The surface that this nanobody covered was built mostly from strands, with aromatic side chains lying among charged and polar ones and a few loops completing the site. It belonged to a DUF6795 domain-containing protein from Pseudoalteromonas. None of these binders was made or tested, and every structure and outcome was computed.

The target sequence was: MFGMFKKQQVDLCSKVQGQLFISGHPAKGIRVHRILTYSGEQEFSDSTVTDSEGCFSLPKYSILSRKPNKPFFESFTHQYIYAEFEGNKSLIWFAKHRGKDELDSFAKKLGNIIGDLTDPEVQFEFNSGVSKVKYFANSRCRWDADFDIVEVFED

The starting nanobody was: QGQLVESGGGLVQPGGSLRLSCADAGDTEDLLDYAWYRQAPGKERELVARILLGIFTSYADFVKGRFTISRDNAKSTLYLQMNSLKPEDTAMYYCARSPDDTNTFDYWGQGTRVTVSA

Co-folded model of the target and the binder:
Amino acid sequence: MFGMFKKQQVDLCSKVQGQLFISGHPAKGIRVHRILTYSGEQEFSDSTVTDSEGCFSLPKYSILSRKPNKPFFESFTHQYIYAEFEGNKSLIWFAKHRGKDELDSFAKKLGNIIGDLTDPEVQFEFNSGVSKVKYFANSRCRWDADFDIVEVFED
Amino acid sequence: QGQLVESGGGLVQPGGSLRLSCADAGDTEDLLDYAWYRQAPGKERELVARILLGIFTSYADFVKGRFTISRDNAKSTLYLQMNSLKPEDTAMYYCARSPDDTNTFDYWGQGTRVTVSA
């Protein structure tokens, strides 16, 4: 019986592409970690290292799961991306992704993660693109558009 | 879904210490993002400290290294260690957690009172 109920693909995080700086200079050799928690139950992680230009990437992260088959189950993913910097874990992305499918608005932000590790973390809002509802994220990175800062955090 | 229950408040002299606790009865290690807020009489609630995934901490500027947020996942308990207390720290202290679908902290406990009097 259960063999006929297939696992569904769940998109936990879009592809990440970015560039990190330290005080205006490319941040080479920085380890960047991604931690993804799915519906508060499972954790997934990967990492990469910035190149000589401070550039890095992480692939789209998808899983196969039977959890979406459960009645009234809600898929959500908490996304944490951080850099190892000066003995600390410097947050470059924190957001909560609702649903099992990739969102274009998240993919656009994650595909352009550019910032300076010496800049403060901000919480910002950005458009969902499909409704009048806004999304929120936290980052030390900055975007040229669709980036409305709502709070600044101190270390 | 559980409720948030703060404890550990009380009356303390300036320069003293208190450790606040917050129990989340509904926490199954899948609710990882918490904050402490405070509200003094006649003032707006303000963020004191935040912890994400049990490891990413941030503090309000007025903390100035005096407070430490931490979480014991095995006990499902959030802590705020408060040292070098000042009269201006007198407030109701609330623990909070975020909903699963947003970064805001919308779930609040009943609070615990901290009074720092000279």

Residues were numbered sequentially along each chain, with no antibody numbering scheme.

The first mutant was F56->T/D101->E. In the binder's CDR2, F56 rested against target Y80, Y82, K89 and L91, while D101 in CDR3 formed a salt bridge with target R98. The predicted verdict was strongly destabilizing for binding. No reliable pose emerged, but threonine probably could not cover the patch that the ring had occupied, and the longer acid may have contributed.

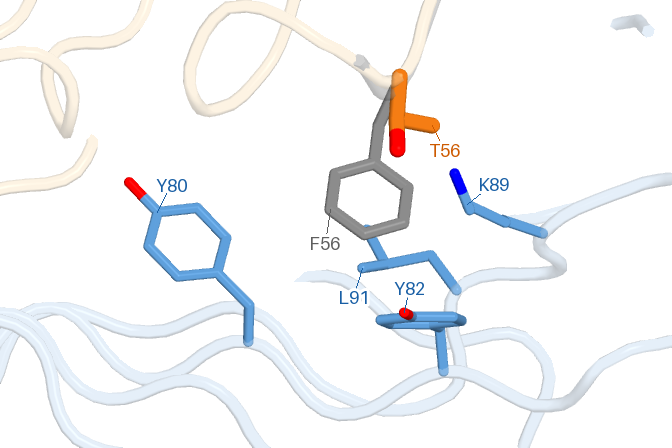
F56->T laid onto the earlier pose, with the old side chain gray, the new one orange, and target Y80, Y82, K89 and L91 blue. The close-ups each come from a single predicted structure, whose polar contacts are dashed; a bond that most other predictions lack is treated as absent in the text.

Next came D33->M/S58->H/P99->Q. D33 in CDR1 hydrogen-bonded to target Y80, touched F94 and paired with K96. Binder S58 only grazed target E121, F153 and E154, and the backbone of binder P99 bonded to target K96. Predicted affinity diminished versus the start. The binder's placement was uncertain, though losing the charge at position 33 was a plausible cause.

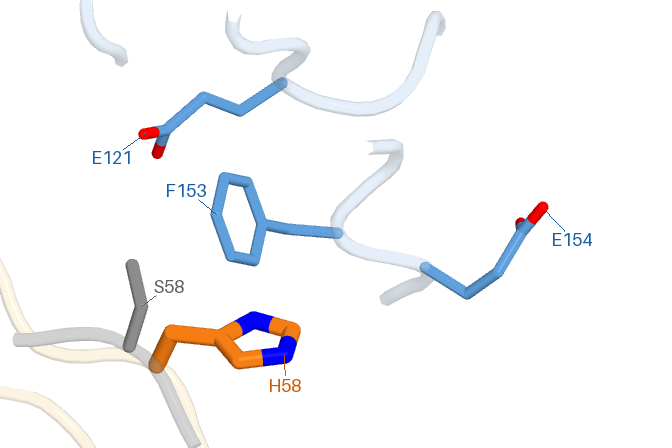
S58->H beside target E121, F153 and E154.

D33->E/S58->T changed the same partner of target K96 and the same lightly engaged serine, adding a carbon to each. It seemed, in the prediction, to hurt binding badly. There was no dependable structure to inspect. Since glutamate kept the charge, aspartate's reach may have mattered too, although the threonine could not be excluded.

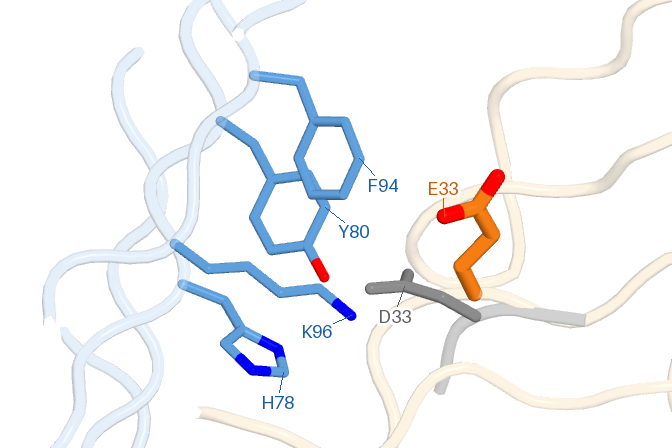
D33->E laid onto the earlier pose, with target H78, Y80, F94 and K96.

D100->P altered a CDR3 residue that leaned on target F76 and made a backbone hydrogen bond to H78. One would have expected this mutant, from the modelling, to bind far more tightly than the start, and it became the best design so far. Proline kept both contacts, and binder D101 now reached F76 as well. The ring probably steadied the loop while offering that aromatic neighbour a nonpolar surface in place of a charge.

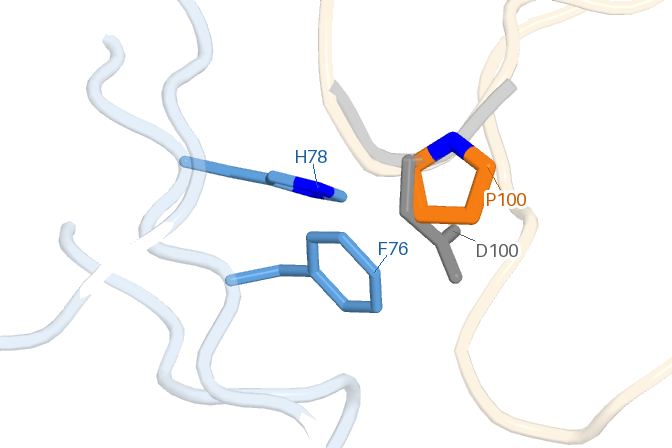
D100->P with target F76 and H78.

On that background, R50->K/L52->V/F56->V shortened three CDR2 side chains. R50 had paired with target E121, L52 had touched target F94, and F56 now lay against target I35, Y82 and K89. Predicted affinity fell into the severely compromised class. No pose was trustworthy, but the smaller residues may have fallen short of their partners.

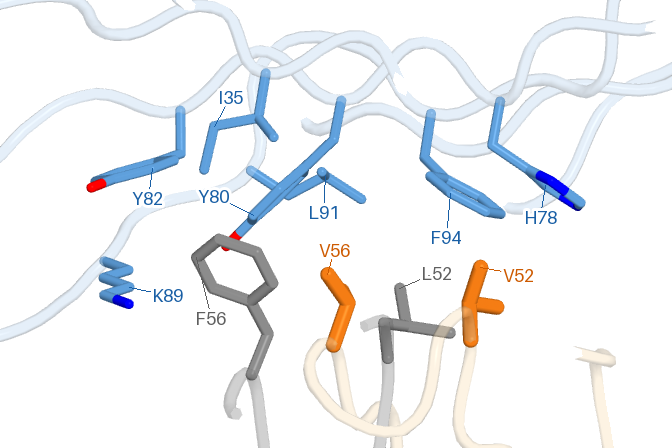
F56->V and L52->V among target I35, Y80, Y82, K89 and F94.

D33->N/P99->Y/P100->R replaced the acid facing target K96 and both prolines, whose backbones bonded to target K96 and H78. Computed affinity turned out much lower than for the best design so far. With the pose unresolved, the missing salt bridge and a looser, bulkier CDR3 were both possible explanations.

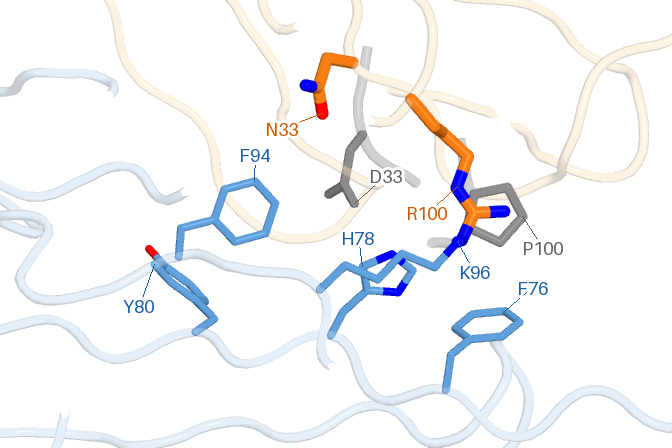
D33->N and P100->R near target F76, H78, Y80, F94 and K96.

In P100->N/D101->E/N103->F, the first two positions had touched target F76, with D101 also bridging to R98. Binder N103 had nestled against target F94, A95 and F136, hydrogen-bonding to Q123, N138 and the backbone of F94. The modelled verdict was heavily destabilizing. N100 scarcely met the target, E101 touched R98 without a salt bridge, and F103 made contact without hydrogen bonds. Any of those losses could have mattered.

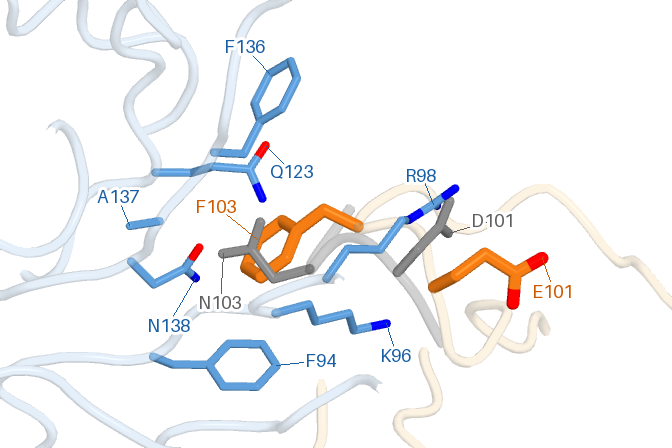
N103->F and D101->E with target F94, K96, R98, Q123, F136 and N138.

N103->F alone replaced that same hydrogen-bonded asparagine. Predicted affinity diminished sharply versus the best design so far. The ring lay against target F94, A95, K96 and F136, but the position's hydrogen bonds vanished, and binder D33 lost its packing against target Y80 and F94. Despite its aromatic neighbours, this site apparently suited a small polar residue.

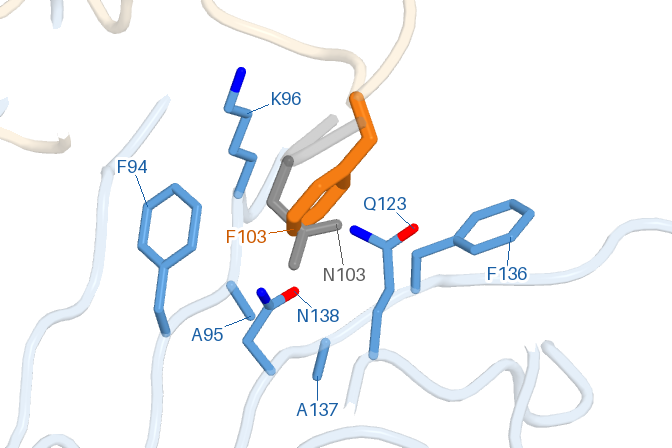
N103->F amid target F94, A95, K96, Q123, F136 and N138.

R50->M/N103->D removed the charge paired with target E121 and put an acid where the amide had bonded to target F94 and N138. The computation suggested that this greatly hurt binding. It gave no convincing pose. Methionine could not form the salt bridge, and aspartate's side chain could not donate a hydrogen bond, so either might have been responsible.

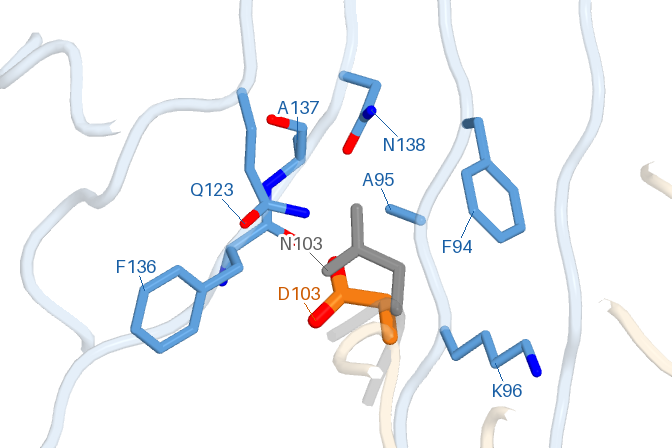
N103->D laid onto the earlier pose, near target F94, Q123, F136 and N138.

L52->I/T104->R changed a CDR2 residue touching target F94 and a CDR3 residue touching target F136. This mutant was expected to bind more tightly, and it became the best design so far. I52 reached Y80 as well as F94, while R104 kept F136 and added a hydrogen bond to target Q123. Either the broader packing or arginine's long polar reach could have helped.

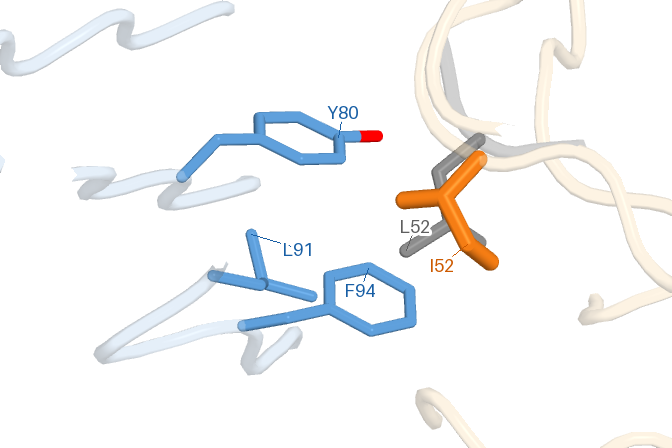
L52->I with target Y80, L91 and F94.

With those mutations carried forward, D101->P replaced the acid that touched target F76 and paired with R98. Modelled affinity was classed as badly compromised. The binder could not be placed with confidence. Proline removed the charge and constrained the backbone, and this position, unlike its neighbour at 100, probably tolerated one or both changes poorly.

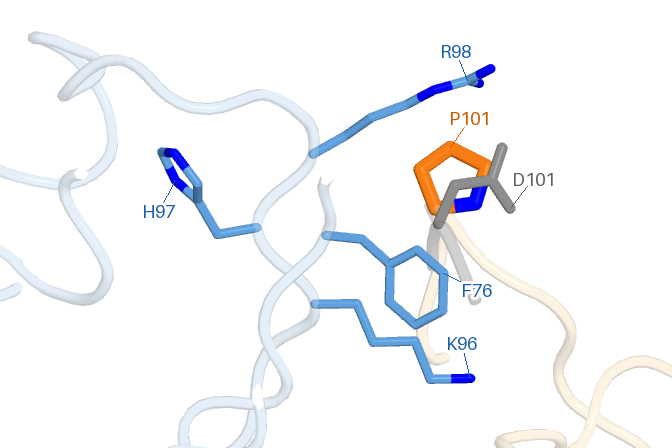
D101->P beside target F76, K96, H97 and R98.

In R50->Y/T102->Y, the arginine had bridged to target E121 and rested on F153, while the threonine had only brushed target K96 and F136. Predicted affinity turned out far lower. No firm pose was available, but a lost charge pair or crowding by the new rings could have explained it.

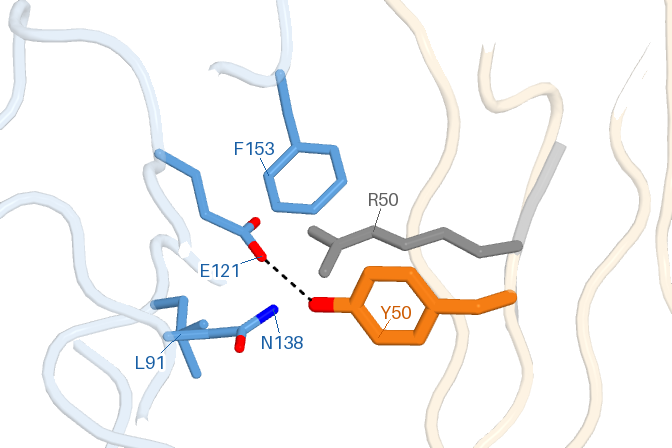
R50->Y with target L91, E121, N138 and F153.

S98->P/T102->S changed a CDR3 serine that bonded to target K96 through both side chain and backbone, along with that same threonine. The computed verdict was roughly neutral for binding, and neither mutation was kept. Both new residues merely skimmed K96, and binder P99 lost its bond to it, while binder D101 gained packing on target R98. The contacts did not explain why those losses cost so little.

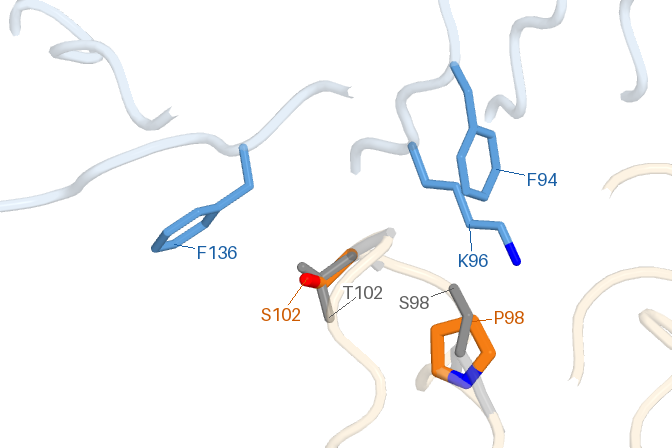
S98->P and T102->S near target F94, K96 and F136.

F56->W/D101->Y enlarged the ring lying on target Y82 and K89 and replaced the acid paired with target R98. Predicted affinity diminished versus the best design so far. The pose shifted, with W56 touching target I35 and Y101 lying against target F76 and R98. The salt bridge was gone, and binder D33 lost its hold on target Y80 and F94, which the added bulk apparently did not repay.

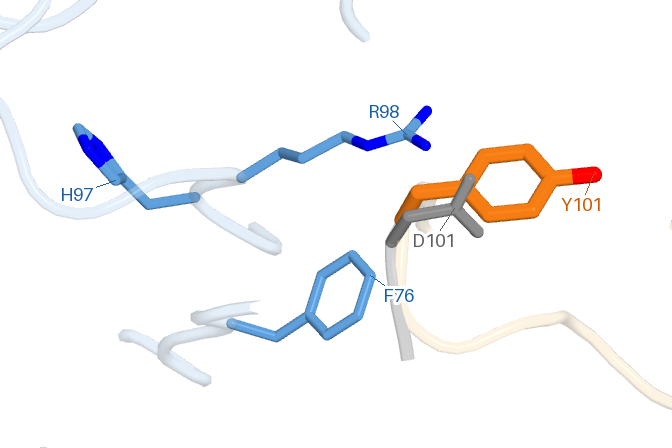
D101->Y with target F76, H97 and R98.

I55->L altered a CDR2 residue in only glancing contact with target K89. It seemed about binding-neutral in the prediction and was not carried forward. Leucine made the same marginal contact, so its different branching probably mattered little.

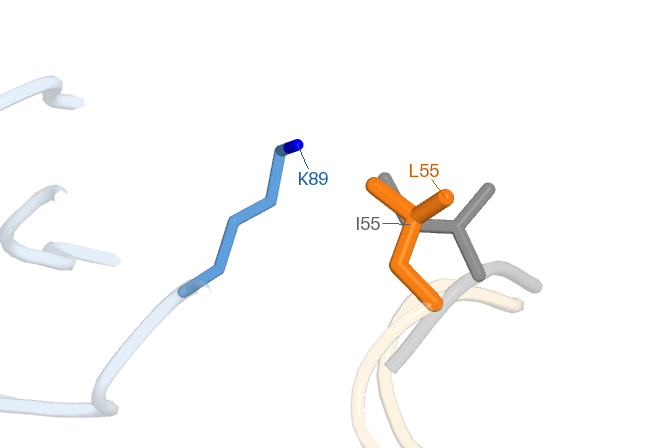
I55->L beside target K89.

In I52->L/P99->G/N103->S, the isoleucine had touched target Y80 and F94, the proline's backbone had bonded to target K96, and the asparagine had bonded to target F94, Q123 and N138. This mutant was expected to bind more tightly than the best design so far, and replaced it. L52 kept only F94, and G99 preserved the backbone bond. S103 hydrogen-bonded to target Q123, N138 and the backbone of F136, while framework Y37 gained a bond to target E151. The small hydroxyl plausibly suited that polar site, though no mutation could be credited alone.

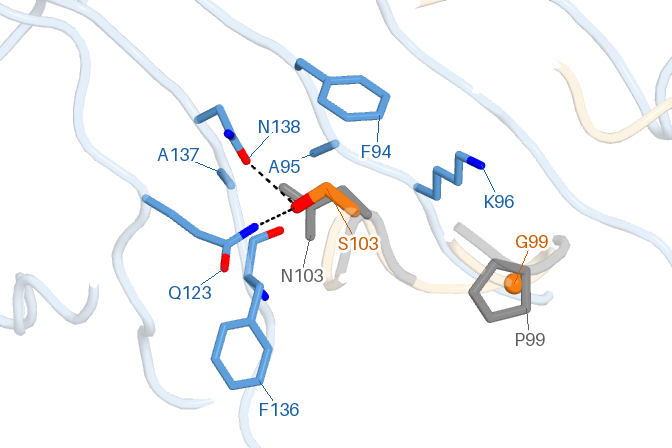
N103->S and P99->G among target F94, K96, Q123, F136 and N138.

That mutant was the best overall. It differed from the start by P99->G/D100->P/N103->S/T104->R, had a confidently modelled interface, and was predicted to bind far better.

Its sequence was: QGQLVESGGGLVQPGGSLRLSCADAGDTEDLLDYAWYRQAPGKERELVARILLGIFTSYADFVKGRFTISRDNAKSTLYLQMNSLKPEDTAMYYCARSGPDTSRFDYWGQGTRVTVSA

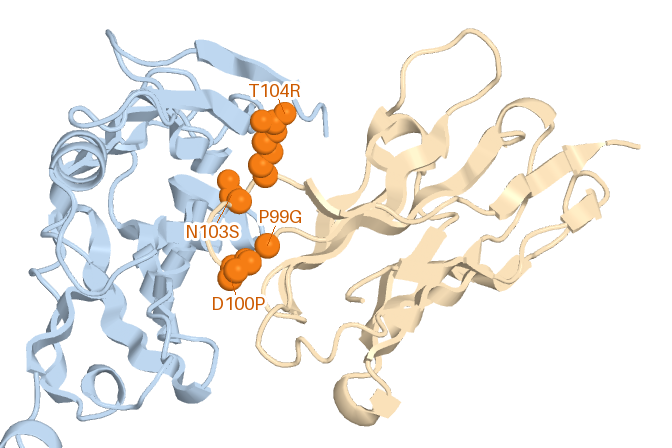
The whole final complex, with the target pale blue, the binder pale orange, and side chains differing from the start as orange spheres.

So what did this target want? In CDR3, the predictions favored proline at 100 against target F76, the clearest single gain, and aspartate at 101 opposite target R98. They favored a small, neutral hydrogen-bonding residue at 103 near target Q123 and N138 and, less certainly, arginine at 104 against target F136. Binder positions 55, 98, 99 and 102 tolerated some changes.

Elsewhere the evidence came from combined mutations. It favored aspartate at 33 facing target Y80 and K96, arginine at 50 facing target E121, leucine or isoleucine at 52 on target F94, and phenylalanine at 56 against target Y82 and K89. The predictions argued against disturbing the salt bridges, shrinking the hydrophobic contacts of CDR2, placing proline at 101, or putting a bulky ring at 103.